# Exploring an antibody's interface with a DUF982 protein

The starting design is an antibody Fv modelled against a largely helical, arginine-rich face of a DUF982 domain-containing protein from an unclassified Mesorhizobium.

Target: MDHAHAISLVTMARHAWLNGFPITADVYMRQALRCANRLRDGRYKRQIFVIRNKMRPRVAAALSPSPVGV

Starting design: VH: QVQLQQWGAGLLKPSETLSLTCGVYGESISGYYWSWVRQPPGKRLEWIGEILPGTPGDYHPSLKSRVTISLDMSKNQFSLNLTSVTAADTAVYFCARELDDGTPSLGPWGQGTLVTVSS VL: DIQMTQSPSFVSASVGDRVTITCRASQGISKYLAWYQQKPGKAPKLVIYAASNLQSGVPSRFSGSGSGTEFTLTISSLQPEDFATYYCQHVAGGGSFGQGTKLEIK

In silico complex, binder last:
Amino acid sequence: MDHAHAISLVTMARHAWLNGFPITADVYMRQALRCANRLRDGRYKRQIFVIRNKMRPRVAAALSPSPVGV
Amino acid sequence: QVQLQQWGAGLLKPSETLSLTCGVYGESISGYYWSWVRQPPGKRLEWIGEILPGTPGDYHPSLKSRVTISLDMSKNQFSLNLTSVTAADTAVYFCARELDDGTPSLGPWGQGTLVTVSS
Amino acid sequence: DIQMTQSPSFVSASVGDRVTITCRASQGISKYLAWYQQKPGKAPKLVIYAASNLQSGVPSRFSGSGSGTEFTLTISSLQPEDFATYYCQHVAGGGSFGQGTKLEIK
């Protein structure tokens, strides 16, 4: 419900990312998307989505050779 | 109190498309992540994917090429489509919602639907 | 890549016993872990979220602890309704489940 909270989550994601914790960074971005969605801020939601997508190859690599659910 | 009710065809032939629907009662579908999870007989639970309204779904890599999760905001429903099924897709399928506070855990669950793919 | 390994896979115990189930992650997941209880033919029910928080409506005899890679679920005094299969799940980036721990009556 609060833009400040969404910005804080993105900031925490950035710090986690820069410190070599891509999985933690992705969890923060997932929560930021949720927050922006509840605020109905379509532009900010798209910005968060784009940033998260750029992170995804490294997040996937951190999960490789993948926890494929079996 | 939110409730999830599932429905869809439970018997499929190889190569068909699995299609299940989850109806949400007692609250709006908007504002939450909605998930599908499956459990092959006698095996562990397997996360399929999730969707936040207004964004593309996020899917387990092993299923990503075959799976789509969709929402129907007017009916307050979300659905699972899994194409090109084989016997390996035989499982009980569950829909679920994230916790109220947004913790990524799965709180409310649907009742489950057994889907059998004949060989 | 984050594999969740539960131990033991099987517990035989009596009503009143204290039971501890362990879940180990192949890499650090902070506190992004949930515990579920599942009875045959039923959907799972959330017991513990964020490693140590008791879900609403779950009896206080259930508790969770741990962070990083090692997590435990403890039932302090088993009741007849606690005999079920228990699963852990990491909830960091999608979410793998452990293979389950079946808790049976001795």

The heavy chain's three binding loops meet target residues from Arg30 to Arg56, while the light chain touches Ile23, Val27 and Ala62 to Ser64. Binder residues are labelled heavy or light, and all others belong to the target. Numbering is sequential along each chain.

Every structure and effect described here comes from computation rather than measurement. Each variant is made from, and compared with, the best design so far, and only improvements are carried forward.

## 1. Heavy p.Tyr33Gly

Heavy Tyr33 lies against Arg30 and Arg34 and hydrogen-bonds to the Arg30 backbone. Would p.Tyr33Gly help or hurt the interaction?

Prediction: Hurt, badly. The binder can no longer be placed reliably, probably because glycine supplies neither the ring nor its hydroxyl.

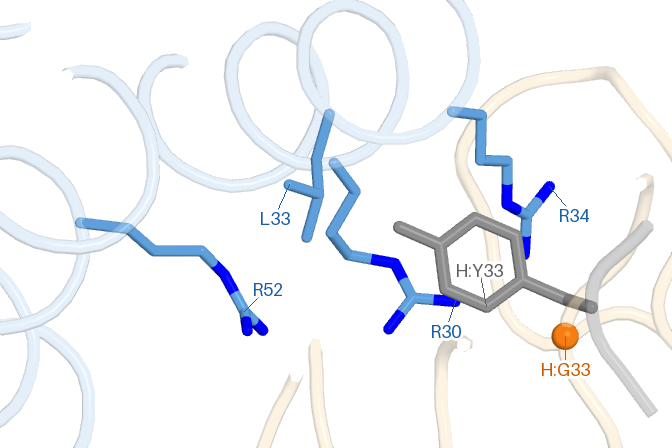
Heavy p.Tyr33Gly, with the old side chain gray, the new residue orange, and target Arg30, Leu33, Arg34 and Arg52 blue. Here and below, any dashes link polar atoms that lie close in one sampled model; the text follows the consensus of the predictions, so the two can differ.

## 2. Light p.Gly93Tyr

Light Gly93 only grazes Asp26 and Leu63. Does p.Gly93Tyr reduce predicted affinity?

Prediction: No, affinity seems steady. The tyrosine rests on Val59 and Leu63, and heavy Thr55 reaches Phe49, but this extra contact brings no clear benefit.

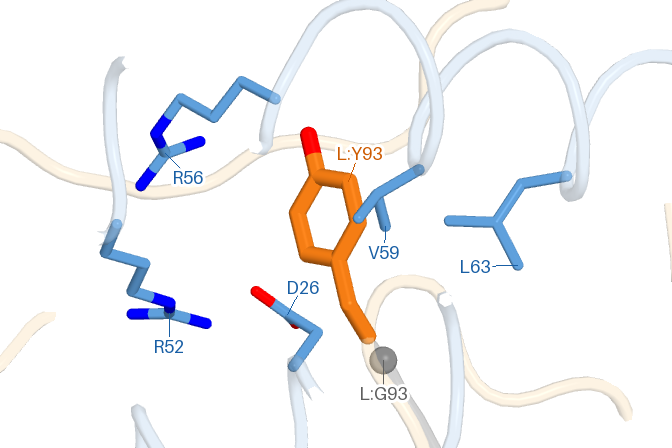
Light p.Gly93Tyr with target Asp26, Val59 and Leu63.

## 3. Light p.Tyr32Phe

Light Tyr32 rests against Val27. Does p.Tyr32Phe make this a better or a worse binder in the model?

Prediction: A better binder, and the change is kept. Phenylalanine contacts Thr24 and Tyr28 as well as Val27, although heavy Thr55 leaves Lys45. Shedding the hydroxyl may let the ring settle more snugly.

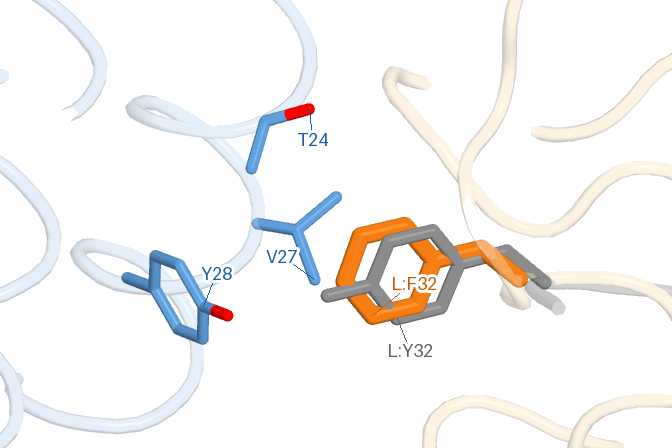
Light p.Tyr32Phe with target Thr24, Val27 and Tyr28.

## 4. Heavy p.Tyr32Lys

Heavy Tyr32 leans on Arg38. Does p.Tyr32Lys tighten or loosen the modelled complex?

Prediction: It loosens the complex. The lysine sits near Arg34, and the heavy Gly31 backbone loses its hydrogen bond to Arg38. Repulsion between positive charges probably compounds the loss of the ring.

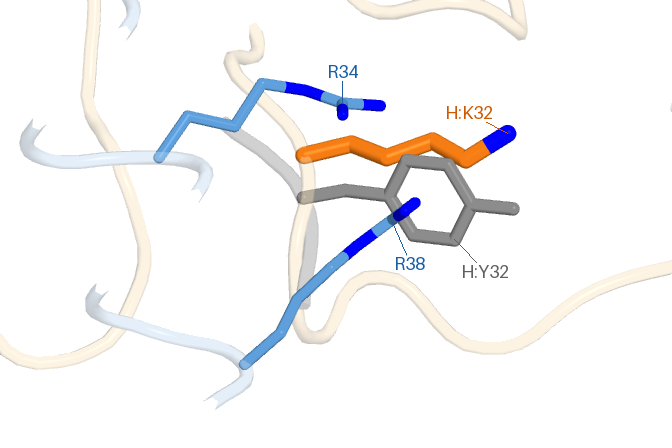
Heavy p.Tyr32Lys with target Arg34 and Arg38.

## 5. Heavy p.Glu50Asn

Heavy Glu50 forms a salt bridge with Arg30. Would p.Glu50Asn help or hurt the interaction?

Prediction: Hurt, severely. No dependable arrangement of the complex emerges. Asparagine is shorter and neutral, so it likely leaves the charge of Arg30 poorly compensated.

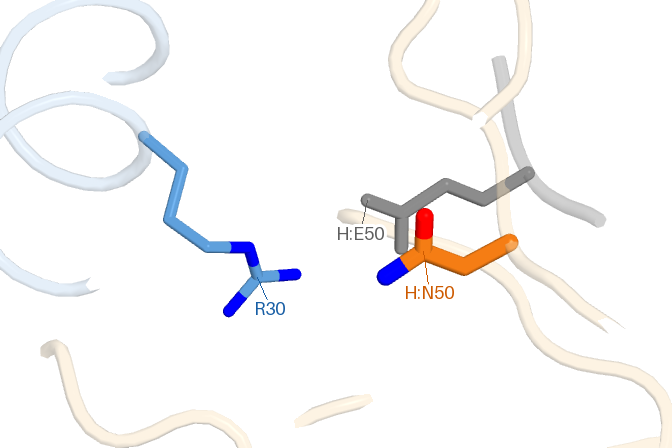
Heavy p.Glu50Asn with target Arg30.

## 6. Heavy p.Tyr33Glu

Heavy Tyr33 contacts Arg30 and Arg34, both positively charged. Does p.Tyr33Glu reduce predicted affinity?

Prediction: Yes, affinity seems to fall sharply. The binder's position becomes uncertain. An opposite charge apparently cannot replace the ring's packing and the hydrogen bond to the Arg30 backbone.

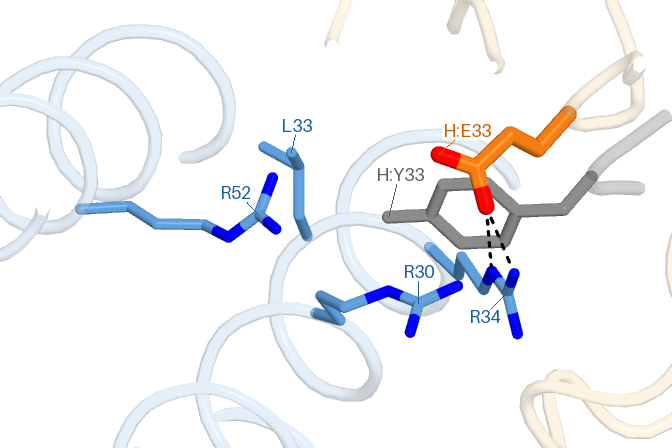
Heavy p.Tyr33Glu with target Arg30, Leu33, Arg34 and Arg52.

## 7. Heavy p.Asp100Glu

The backbone of heavy Asp100 hydrogen-bonds to Arg34. Would you expect a better or a worse binder from p.Asp100Glu?

Prediction: Neither; it stays comparable. The hydrogen bond persists, plausibly because a backbone contact depends little on side-chain length.

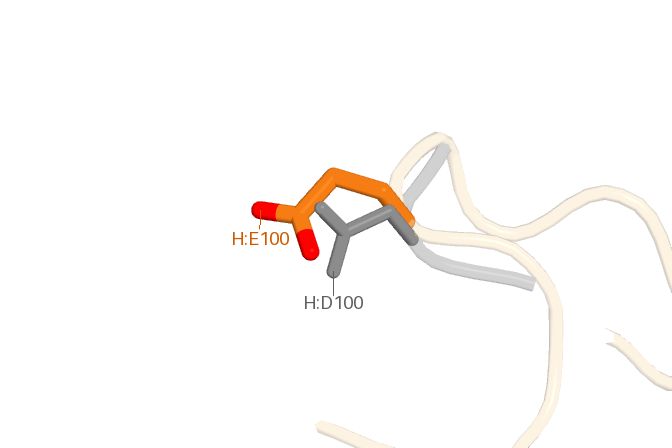
Close-up of heavy p.Asp100Glu.

## 8. Heavy p.Leu52Tyr

Heavy Leu52 nestles against Leu33, Arg34 and Asn37. In the model, does p.Leu52Tyr tighten or loosen the complex?

Prediction: It loosens the complex greatly. No trustworthy placement is found, suggesting that the larger, rigid ring does not fit against this helix.

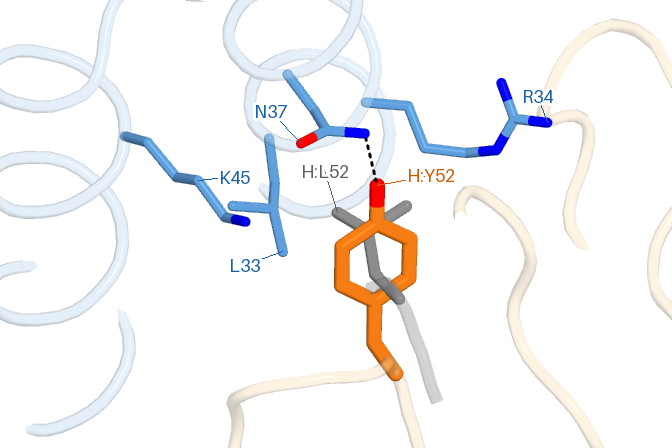
Heavy p.Leu52Tyr with target Leu33, Arg34, Asn37 and Lys45.

## 9. Heavy p.Asp58Glu

Heavy Asp58 forms salt bridges with Arg52 and Arg56. Would p.Asp58Glu help or hurt the interaction?

Prediction: Neither, really. Glutamate pairs with Arg56 but not Arg52, and the heavy Pro53 backbone gains a hydrogen bond to Asn37. Keeping the negative charge may matter more than its exact reach.

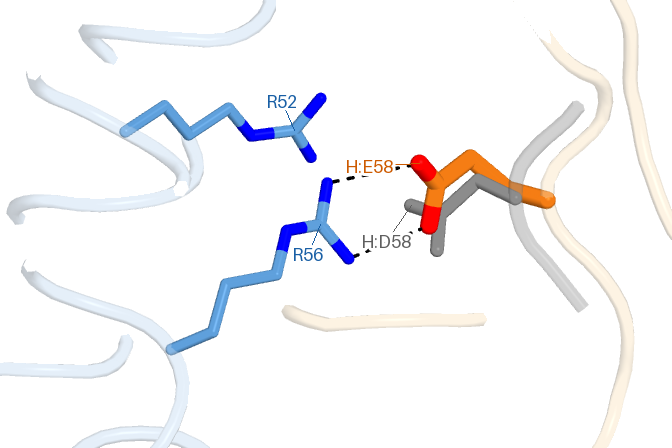
Heavy p.Asp58Glu with target Arg52 and Arg56.

## 10. Heavy p.Leu52Ala

Heavy Leu52 fills the space beside Leu33, Arg34 and Asn37. Does p.Leu52Ala reduce predicted affinity?

Prediction: Yes, affinity seems to drop steeply. The model cannot settle on a binding position. Alanine probably leaves a gap where tyrosine was too bulky, pointing to a narrow size requirement.

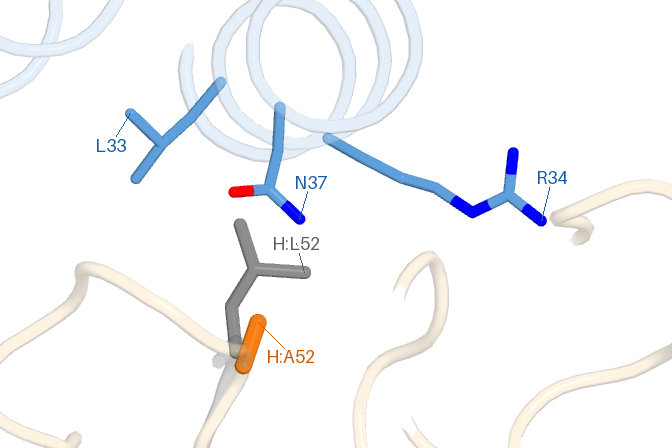
Heavy p.Leu52Ala, overlaid on the earlier design's pose, with target Leu33, Arg34 and Asn37.

## 11. Heavy p.Glu98Leu

Heavy Glu98 forms salt bridges with Arg30 and Arg34 and also lies against the latter. Is the predicted binder better or worse with p.Glu98Leu?

Prediction: A far worse binder. It sits differently on the target, with the leucine just brushing Val27. The lost charge pairing likely anchors the original orientation.

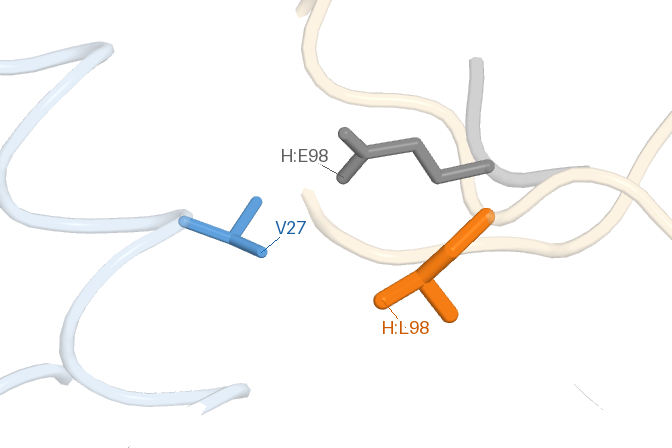
Heavy p.Glu98Leu with target Val27, the earlier binder overlaid on the variant's pose.

## 12. Heavy p.Pro56Trp

Heavy Pro56 sits against Phe49. Does p.Pro56Trp tighten or loosen the modelled complex?

Prediction: It loosens the complex. Tryptophan still meets Phe49, and the heavy Pro53 backbone gains a hydrogen bond to Asn37, so the contacts do not explain the decline. Proline may help shape this loop.

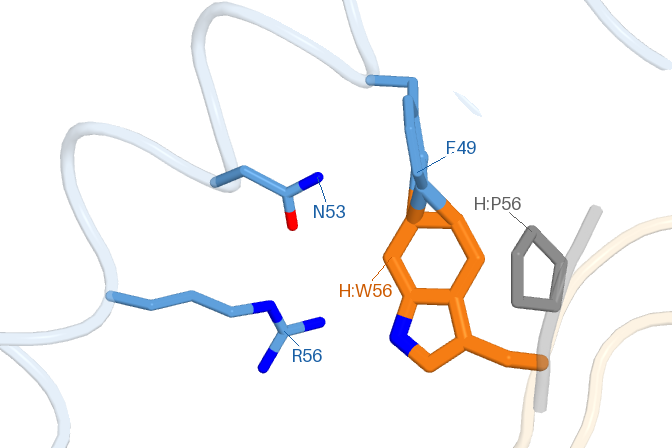
Heavy p.Pro56Trp with target Phe49, Asn53 and Arg56.

## 13. Light p.Val91Met

Light Val91 scarcely reaches Val27. Would p.Val91Met help or hurt the interaction?

Prediction: Neither, really. Methionine's contact is just as marginal, suggesting a peripheral position. Elsewhere, heavy Asp100 gains a salt bridge with Arg38, without evident benefit.

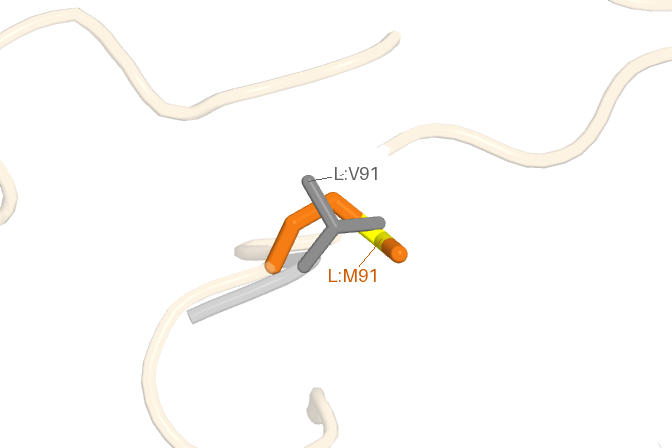
Close-up of light p.Val91Met.

## 14. Heavy p.Asp58Leu

Heavy Asp58 pairs its charge with Arg52 and Arg56. Does p.Asp58Leu reduce predicted affinity?

Prediction: Yes, affinity seems to decrease greatly. The complex has no reliable geometry. Since glutamate is tolerated here, the missing negative charge is the likely cause.

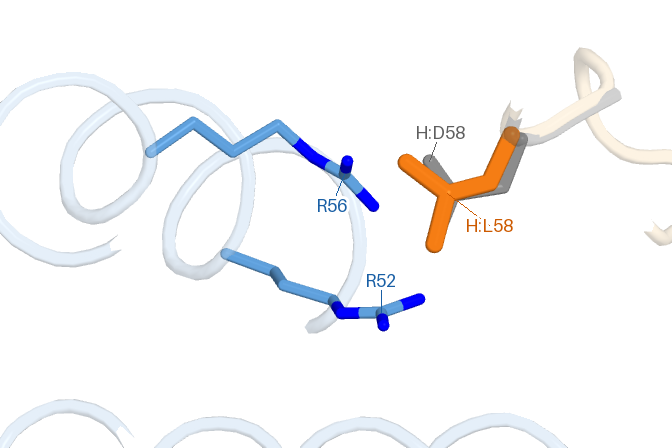
Heavy p.Asp58Leu, overlaid on the earlier design's pose, with target Arg52 and Arg56.

## 15. Heavy p.Pro56Tyr

The ring of heavy Pro56 touches Phe49. Would you expect p.Pro56Tyr to give a better or a worse binder?

Prediction: A worse binder. Tyrosine keeps the Phe49 contact, as tryptophan does, so again the contacts offer no explanation. Both results suggest that compact, rigid proline suits this loop better than a large aromatic residue.

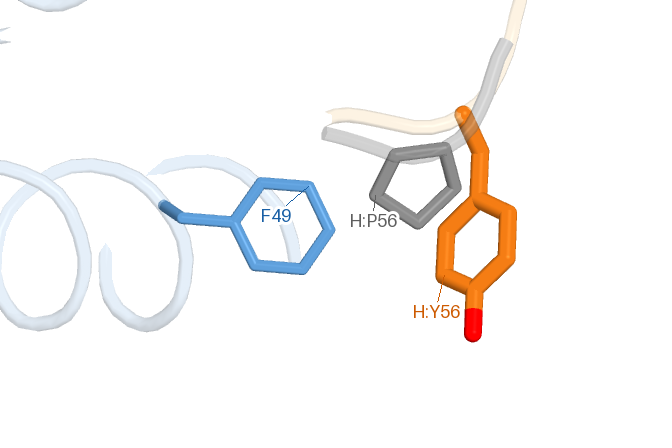
Heavy p.Pro56Tyr with target Phe49.

## 16. Heavy p.Asp101Gly

Heavy Asp101 makes only glancing contact with Met1 and Arg34. In the model, does p.Asp101Gly tighten or loosen the complex?

Prediction: It tightens the complex, and the change is kept. Glycine itself hardly reaches Arg34, but heavy Asp100 trades its backbone hydrogen bond to Arg34 for a salt bridge with Arg38. Heavy Pro104 settles onto Val27 and Arg30, while heavy Thr55 eases away from Leu33. Glycine's flexibility may let its loop neighbours fit better.

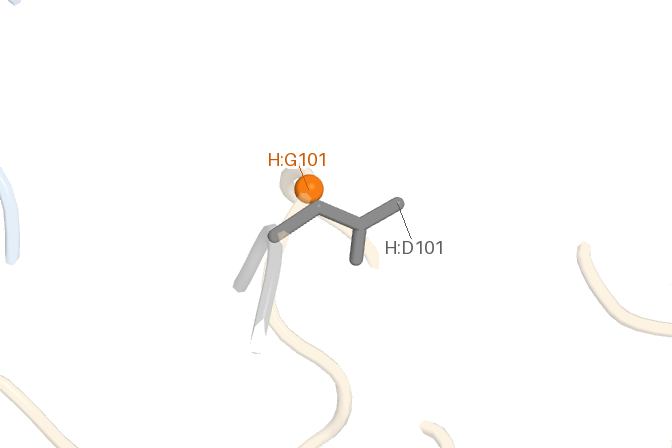
Close-up of heavy p.Asp101Gly.

## 17. Heavy p.Tyr33Arg

Heavy Tyr33 presses against Arg30 and Arg34 and hydrogen-bonds to the Arg30 backbone. Would p.Tyr33Arg help or hurt the interaction?

Prediction: Hurt, severely. As with glycine and glutamate, no convincing placement results. Losing tyrosine's particular fit is probably the shared cause, perhaps worsened here by charge repulsion.

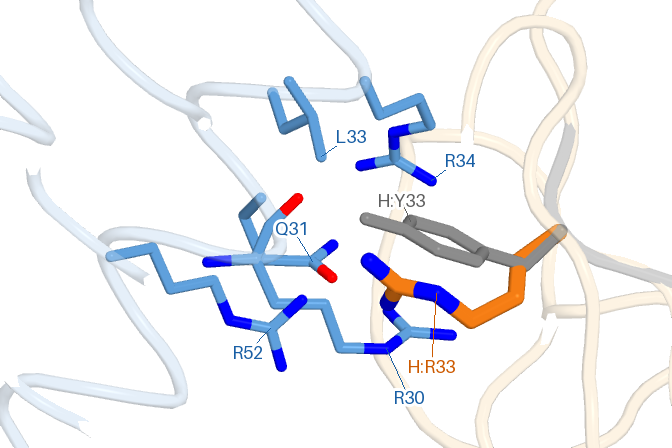
Heavy p.Tyr33Arg, overlaid on the earlier design's pose, with target Arg30, Gln31, Leu33, Arg34 and Arg52.

## 18. Heavy p.Thr55Leu

In the best design so far, heavy Thr55 only skims Leu33. Does p.Thr55Leu reduce predicted affinity?

Prediction: No, affinity seems to increase, and the change is kept. Leucine fits against Leu33, Lys45 and Phe49, and the backbones of heavy Ser30 and heavy Pro53 gain hydrogen bonds to Asn37 and Lys45, respectively. The longer, nonpolar side chain probably covers this hydrophobic patch more fully.

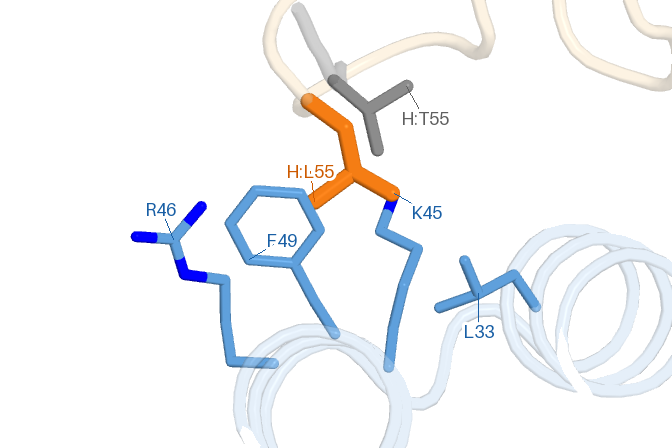
Heavy p.Thr55Leu with target Leu33, Lys45, Arg46 and Phe49.

## What this target wants from a binder

The best design overall combines light p.Tyr32Phe + heavy p.Asp101Gly + heavy p.Thr55Leu. It is predicted to be far better than the starting design, and its interface is modelled with confidence.

Final design: VH: QVQLQQWGAGLLKPSETLSLTCGVYGESISGYYWSWVRQPPGKRLEWIGEILPGLPGDYHPSLKSRVTISLDMSKNQFSLNLTSVTAADTAVYFCARELDGGTPSLGPWGQGTLVTVSS VL: DIQMTQSPSFVSASVGDRVTITCRASQGISKFLAWYQQKPGKAPKLVIYAASNLQSGVPSRFSGSGSGTEFTLTISSLQPEDFATYYCQHVAGGGSFGQGTKLEIK

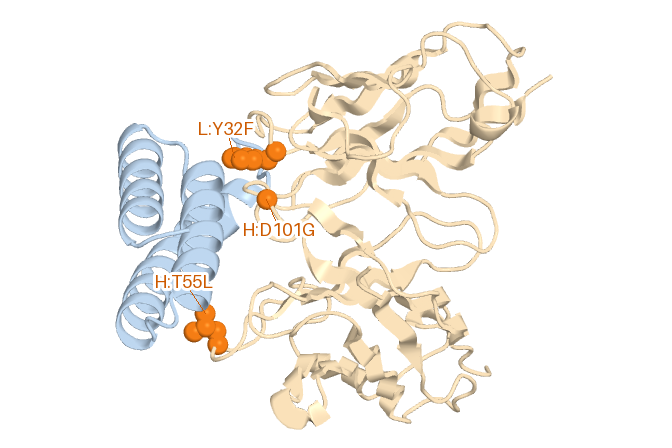
The whole final complex, with the target pale blue, the binder pale orange and side chains that differ from the start as orange spheres.

The predictions favor acidic side chains facing the target's arginines: heavy Glu50 at Arg30, heavy Glu98 at Arg30 and Arg34, and aspartate or glutamate at heavy position 58 near Arg56. They also favor closely fitted shapes, with heavy Tyr33 against Arg30 and Arg34, medium-sized heavy Leu52 beside Leu33, heavy Tyr32 on Arg38 and compact heavy Pro56 on Phe49.

Around this core, the predictions favor phenylalanine at light position 32 near Val27, leucine at heavy position 55 against Leu33 and Phe49, and flexible glycine at heavy position 101. The larger residues tried at light positions 91 and 93 add nothing evident.

They argue against neutralizing the core acids, replacing heavy Tyr33, greatly shrinking or enlarging heavy Leu52, swapping heavy Pro56 for a bulky aromatic residue, or placing positive charge beside Arg34.